Target, a DUF4326 domain-containing protein: MRLPIRIQRRRARGWRMPAHTKYVGRGSLYGNPYRVARSARELEEGGELVVASADEAVARYREWIEQTREGRFVASCAARNLWGLDLACWCKLDQPCHADVLLEIANPRGEDEFKNRYYRMWDRE

Starting minibinder: GEREREREIRRAAYRSAQAIKDLSIDEQADAYLAIVDVASKEYGEGSDDLQKFESEVALFVFKGSR

In silico complex, binder last:
Amino acid sequence: MRLPIRIQRRRARGWRMPAHTKYVGRGSLYGNPYRVARSARELEEGGELVVASADEAVARYREWIEQTREGRFVASCAARNLWGLDLACWCKLDQPCHADVLLEIANPRGEDEFKNRYYRMWDRE
Amino acid sequence: GEREREREIRRAAYRSAQAIKDLSIDEQADAYLAIVDVASKEYGEGSDDLQKFESEVALFVFKGSR
């Protein structure tokens, strides 16, 4: 099976979600609770879930996945249900996106590698 | 109507969340995904109704932790 990839969901007329693709963006179980501020005001006023850059949003998502009960639940679902699927989000493909984290979780090179990456909160081995 | 369908989705999500709320994380994930698989047949794969059901179950389990 080829390695799954990110898909950019688009608003363009005629665009359709490809087969074997799961939407993982805002509003889904897999959505990143952190978002990039759209303005300097939003960054100042938006609270701890509003961040300055896409890199920061992804870094915070990784922490959330590893360190919270909800995040670990989401990771468990991703490992079980997203294996082999392309993952769609609105993010441009040249930008960091939490979908990259989900691809890693769902498609480890081996069970031990998945456990090593995301295991420090689970008592396994 | 639309409003009634949204309330039905929320109620079904709440019942599902209550059924799995006290399980371990791995048991919750297994049960949740089985519940979503059944719901996908009812609401339709990729539908807005299914997406709302998925998110409402998680919300009720974690009570708006985001």

All structures and binding outcomes described here were computed from modelled interfaces, not measured.

## Variant 1: position 34

A34->F, in the binder's second helix, scored below the starting design, which served as the first template. The alanine had made no steady contact with the target, and the phenylalanine variant could not be placed reliably. The contacts did not explain the loss.

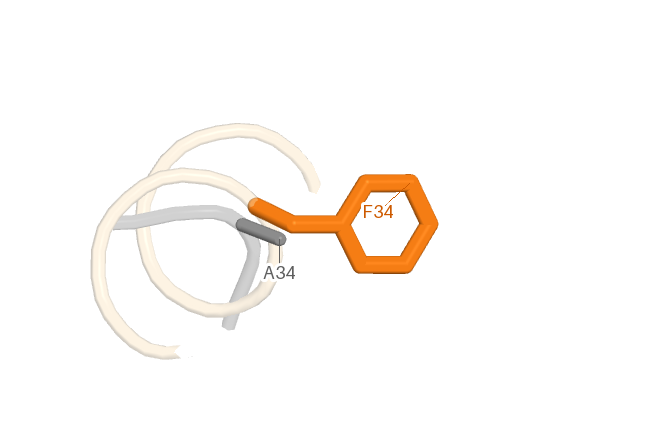
A34->F, with the old side chain in gray and the new one in orange; target residues, blue in the close-ups, are too distant to appear here. Each close-up shows one of several predicted models, with close polar atoms joined by dashes; a bond that most other predictions lack is treated as absent in the text.

## Variant 2: position 33

L33->F, also in helix 2, was predicted to be harmful. The leucine had rested against target C77, R80 and N81, whereas the variant had no dependable binding pose. A rigid aromatic ring may have fitted that surface less well than the smaller, branched leucine.

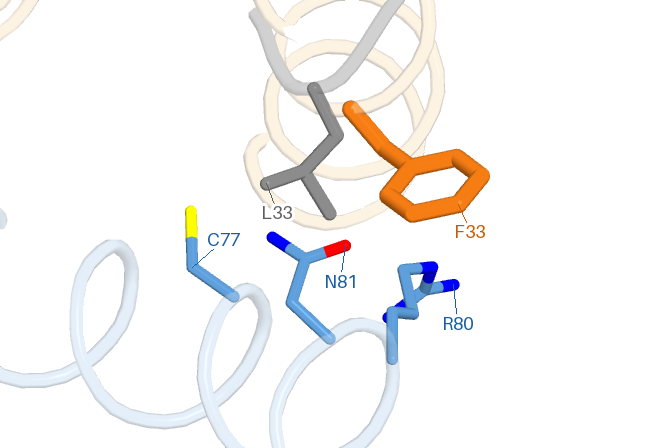
L33->F beside target C77, R80 and N81.

## Variant 3: positions 23, 25 and 54

With L23->G/I25->L/E54->I, the binder was predicted to bind much more weakly than the template. Its loop residue L23 had made a backbone hydrogen bond to target R69, I25 had packed against target R69, R72 and F73, and E54 in helix 3 had formed a salt bridge with target K22. No reliable complex emerged. Isoleucine could not keep the charge pair, and glycine may have loosened the loop, but the effects could not be separated.

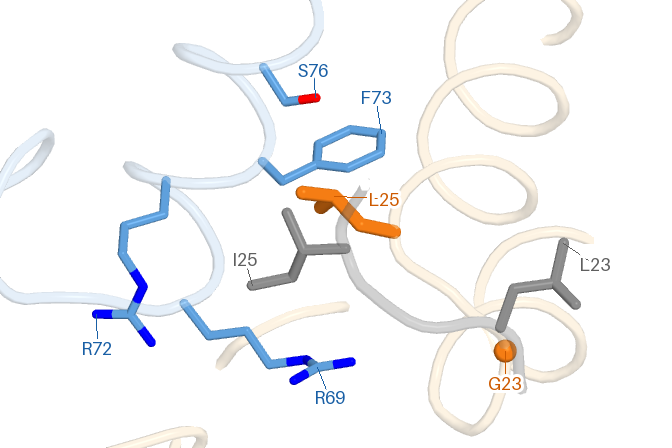
I25->L and L23->G with target R69, R72, F73 and S76.

## Variant 4: positions 25, 33 and 65

I25->V/L33->A/S65->E scored below the template, and its position on the target was uncertain. The changes shortened binder I25, which had lain against target R69, R72 and F73, and binder L33, which had met target C77, R80 and N81. The binder's loop residue S65 had no steady partner. Lost nonpolar surface was a plausible cause, although the added charge could also have mattered.

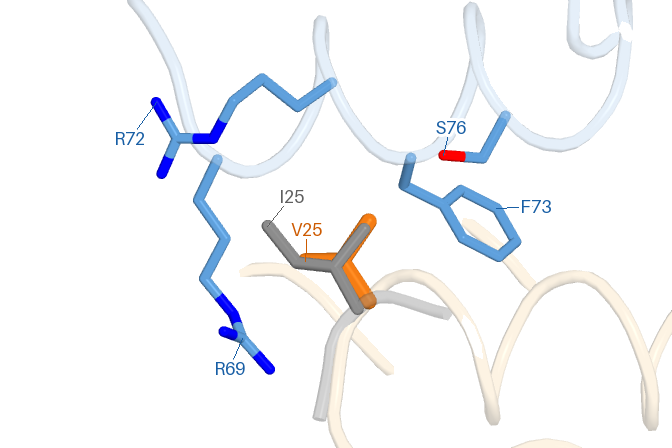
I25->V near target R69, R72, F73 and S76.

## Variant 5: position 32

Y32->F, in helix 2, was predicted to bind far more tightly and became the template. The tyrosine had packed against target L29 and F73; phenylalanine kept both and also reached target C77. Removing the hydroxyl probably let the ring settle into this nonpolar patch without burying a polar group. The gain came even though binder Q28 lost its hydrogen bond to target R69, and binder A29 and D30 stopped packing against target C77 and R80, respectively.

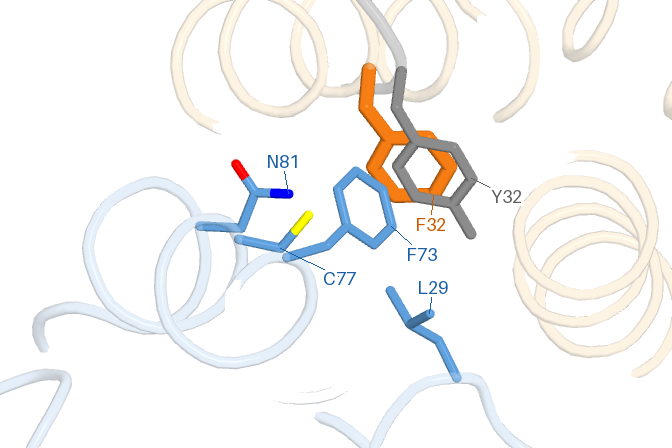
Y32->F among target L29, F73, C77 and N81.

## Variant 6: position 28

Q28->M, in helix 2, scored far below the new template. Glutamine had leaned on target F73, and methionine touched both F73 and R69. Binder D26 also gained packing with target R80, and binder A29 with target F73 and C77. These added contacts did not account for the result, though a polar amide may have suited the neighbourhood of the target's charged R69 better.

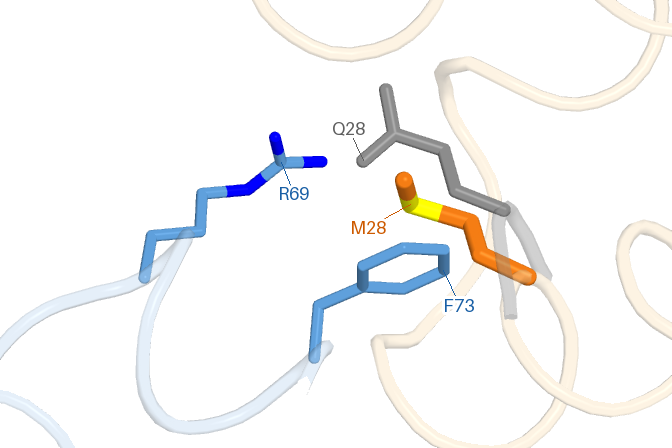
Q28->M next to target R69 and F73.

## Variant 7: position 62

The helix 3 change F62->Y was predicted to be very harmful. Either ring lay against target R69, E70 and F73, but with tyrosine present, binder I25 lost its contact with target F73. The extra hydroxyl may have been costly to bury, or may have nudged the binder out of its close fit.

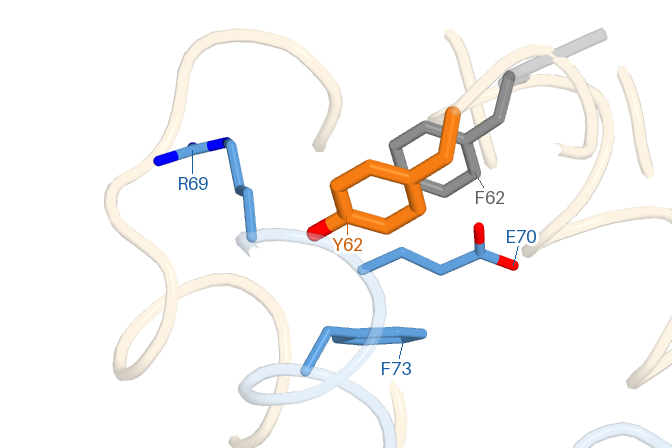
F62->Y with target R69, E70 and F73.

## Variant 8: positions 29, 54 and 63

Predicted binding was much weaker for A29->L/E54->I/K63->N, which found no convincing pose. Binder A29 in helix 2 had sat against target S76 and R80, E54 had paired with target K22, and the loop residue K63 had only grazed target E70. Crowding by the leucine and removal of the salt bridge were both plausible causes, but neither was isolated.

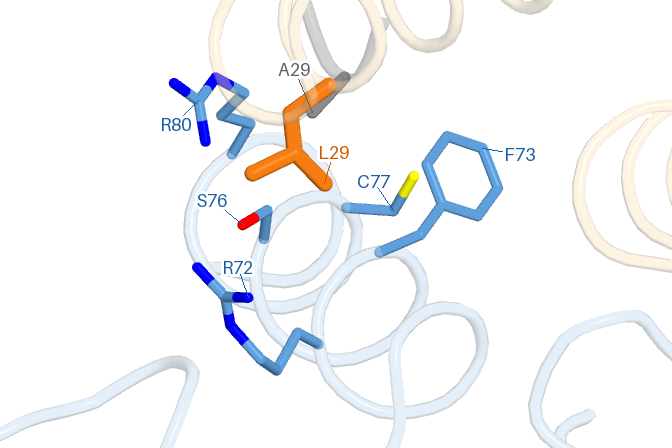
A29->L laid onto the template's pose, with target R72, F73, S76, C77 and R80.

## Variant 9: positions 55, 58 and 62

S55->V/A58->L/F62->I, all in helix 3, scored far below the template. Binder S55 had hydrogen-bonded to the backbone of target G27, A58 had brushed target L29, E70 and F73, and F62 had covered target R69, E70 and F73. The variant could not be positioned with confidence. It removed a hydroxyl, enlarged a small residue and gave up an aromatic ring, any of which might have disturbed this face.

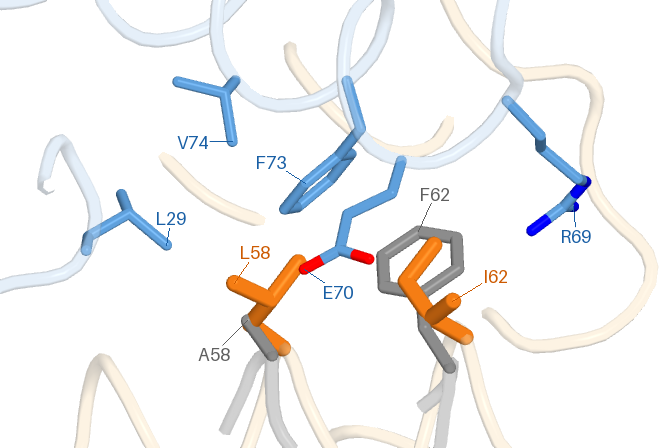
F62->I and A58->L facing target L29, R69, E70, F73 and V74.

## Variant 10: positions 29, 32 and 62

Together, A29->I/F32->V/F62->V were predicted to be highly harmful, and no trustworthy pose remained. Binder A29 had fitted against target S76 and R80, while the binder's F32 and F62 rings had both met target F73 and its neighbours. Valines probably could not fill the space those rings left. The new side chains were also all beta-branched, a shape that helices tend to disfavor.

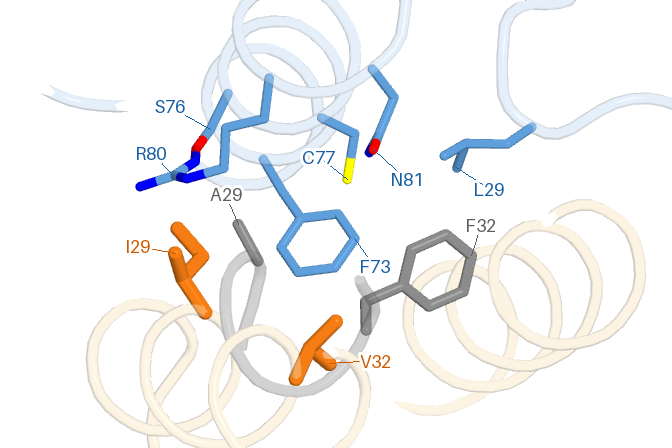
A29->I and F32->V with target L29, F73, S76, C77 and R80.

## Variant 11: positions 30, 55 and 61

D30->E/S55->R/V61->T scored above the template and replaced it. At binder position 30, a salt bridge with target R80 gave way to a glancing contact. At 55, serine's hydrogen bond to the backbone of target G27 became packing by arginine, and at 61 a faint contact with target R69 disappeared.

Elsewhere, binder A29 traded target R80 for F73, and binder L33 gained packing against target C77 and R80. Helix 2 may have seated better, but no single change could take the credit.

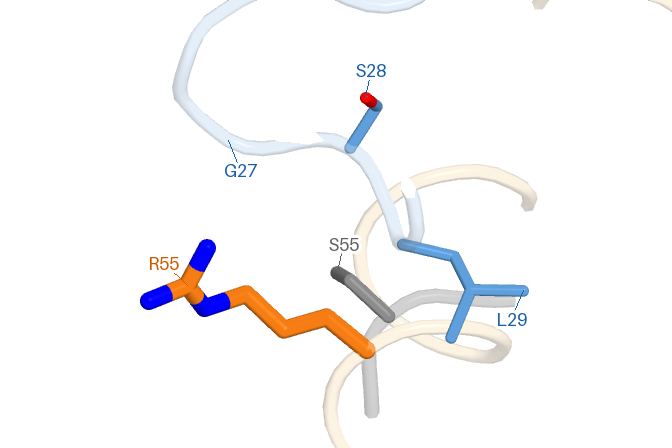
S55->R beside target G27, S28 and L29.

## Variant 12: positions 29, 32 and 62

A29->F/F32->M/F62->L was predicted to bind far more weakly than the updated template, with no well-defined complex. Binder A29 had nestled against target F73, S76 and C77, where a phenyl ring probably lacked room. Methionine and leucine kept binder positions 32 and 62 hydrophobic but removed the flat rings that had met target F73. Crowding, lost ring packing or both could have been responsible.

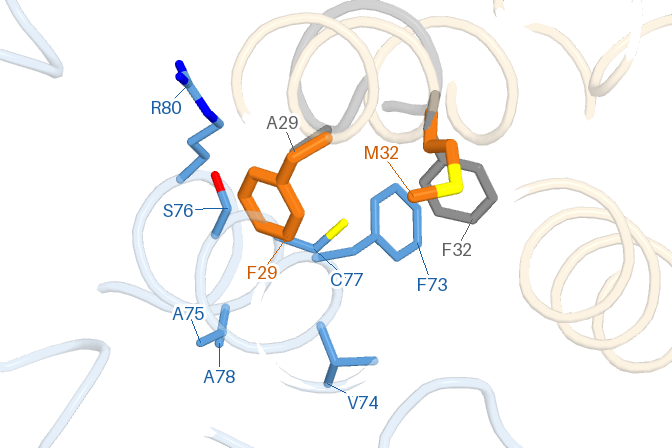
A29->F and F32->M overlaid on the template's pose, near target F73, S76, C77 and R80.

## Variant 13: positions 32, 33 and 54

The combination F32->N/L33->R/E54->K scored far below the template and had no reliable placement. It put a polar amide where binder F32 had met target L29, F73 and C77. It also put positive charges where binder L33 had touched target C77, R80 and N81 and where binder E54 had paired with target K22. Lost hydrophobic packing and charge repulsion may both have contributed.

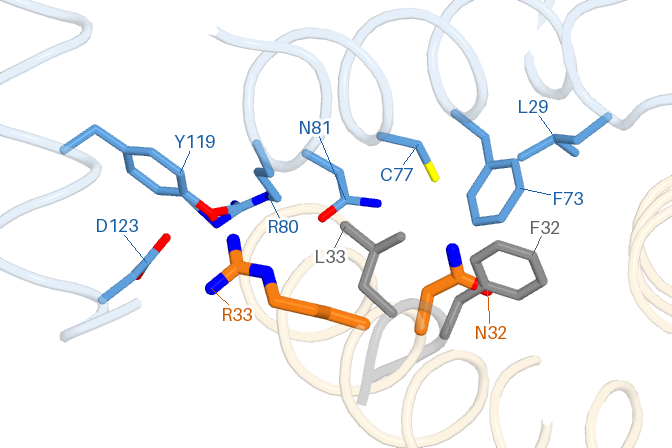
L33->R and F32->N laid onto the template's pose, with target L29, F73, C77, R80 and N81.

## Variant 14: position 29

On its own, A29->Y was predicted to be very harmful. Alanine's methyl group had fitted against target F73, S76 and C77, and the tyrosine variant gave no credible pose. The binder and target helices probably approached too closely here for a large side chain. That reading also fitted the combined variants carrying leucine, isoleucine or phenylalanine at this position.

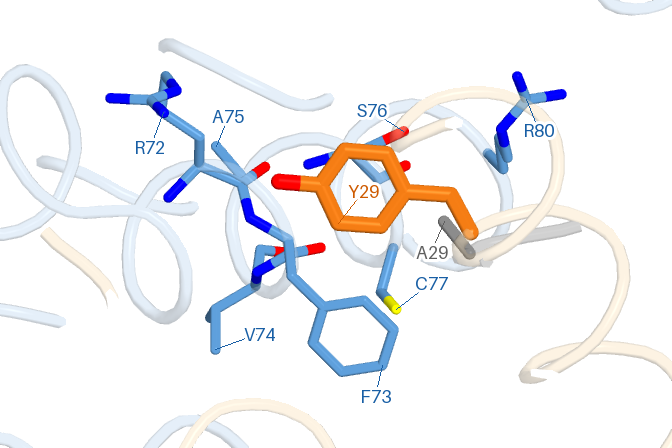
A29->Y overlaid on the template's pose, among target R72, F73, S76, C77 and R80.

## Variant 15: position 55

R55->L was predicted to be helpful and was carried forward into the template. Arginine had packed only against target G27, while leucine spread across the target loop at G27, S28 and L29. A compact nonpolar side chain seemed to match that surface better. Binder A29 regained target R80, and binder R66 formed a hydrogen bond to the backbone of target L29, although binder L33 lost its packing with target C77, R80 and N81.

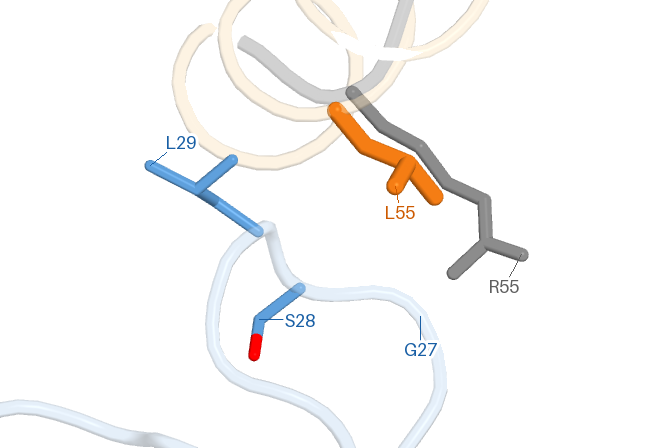
R55->L with target G27, S28 and L29.

## Variant 16: position 32

F32->L scored far below this template. Phenylalanine had spanned target L29, F73 and C77, but leucine reached only F73. Binder A29 lost target R80 and binder R66 lost its hydrogen bond to the target L29 backbone, while binder E54 gained packing against target L29. Hydrophobicity alone appeared insufficient at position 32, where the ring's reach and flat shape probably mattered.

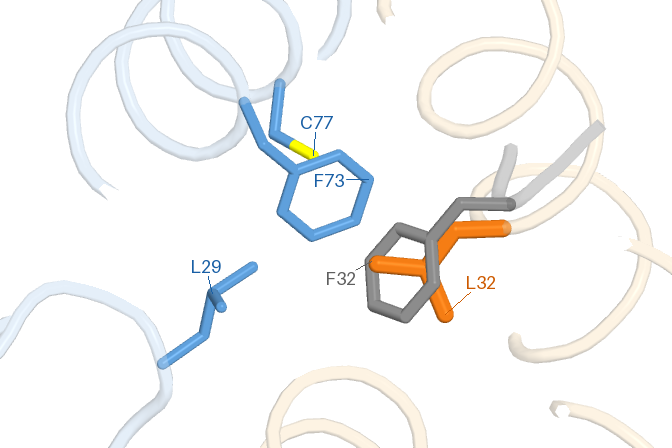
F32->L beside target L29, F73 and C77.

## Variant 17: position 54

With E54->R, the binder was predicted to bind much more weakly. Glutamate had formed a salt bridge with target K22, and the arginine variant could not be placed with any certainty. Reversing the charge likely turned attraction into repulsion. The earlier variants with isoleucine or lysine here agreed with a need for the acid, though they carried other changes too.

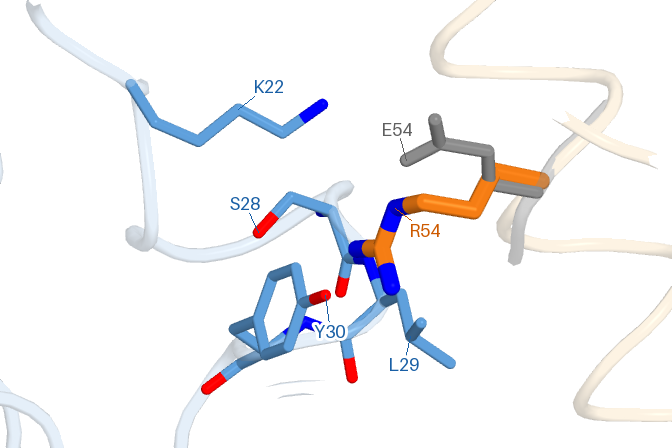
E54->R laid onto the template's pose, near target K22, S28, L29 and Y30.

## Variant 18: position 26

D26->S, in helix 2, was predicted to be harmless, scoring about level with the template, which was kept. Aspartate had made a hydrogen bond to target S76 and a salt bridge with target R80. Serine instead hydrogen-bonded to target R80 and D123 and packed against D123, while binder I25 gained contact with target E125. The new interactions may have offset those lost.

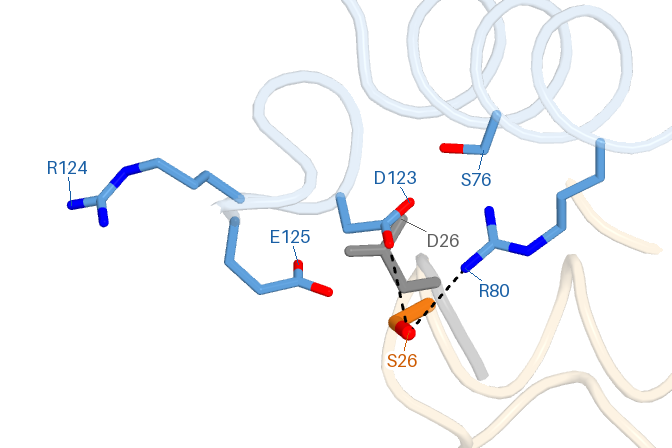
D26->S with target S76, R80, D123, R124 and E125.

## The resulting design

Variant 15 was the best design overall: GEREREREIRRAAYRSAQAIKDLSIDEQAEAFLAIVDVASKEYGEGSDDLQKFELEVALFTFKGSR

It carried D30->E/Y32->F/S55->L/V61->T, scored far above the starting design and had a confidently modelled interface.

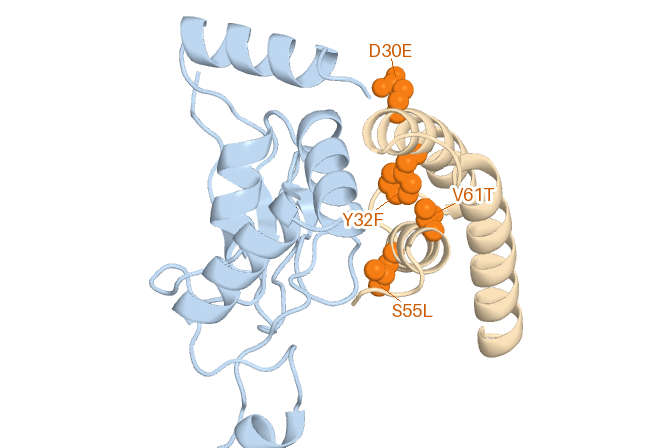
The whole final complex, with the target in pale blue, the binder in pale orange and the side chains that differ from the start as orange spheres.

## What the predictions favored

The predictions favored a hydrophobic core around target F73, with phenylalanine at binder positions 32 and 62. Binder F32 bridged target L29, F73 and C77, and binder F62 lay against target R69, E70 and F73. Tyrosine scored far lower at either position, as did leucine at 32. Beside these rings, the predictions preferred a small alanine at binder position 29 and glutamine over methionine at 28. Binder I25 added packing against target R69, R72 and F73, but was never changed alone.

Along helix 3, they favored glutamate at 54, opposite target K22, and leucine at 55, against the target's G27 to L29 loop. In the final model, binder Q51 and R66 also hydrogen-bonded to that loop's backbone, and binder S65 and R66 engaged target E70, though no variant isolated their contributions. Binder D26 and E30 both formed salt bridges with target R80 in that model, yet serine served about as well at 26.

The predictions argued against bulk at binder position 29, adding a hydroxyl to or removing either core ring, phenylalanine at 33 or 34, and a positive charge facing target K22.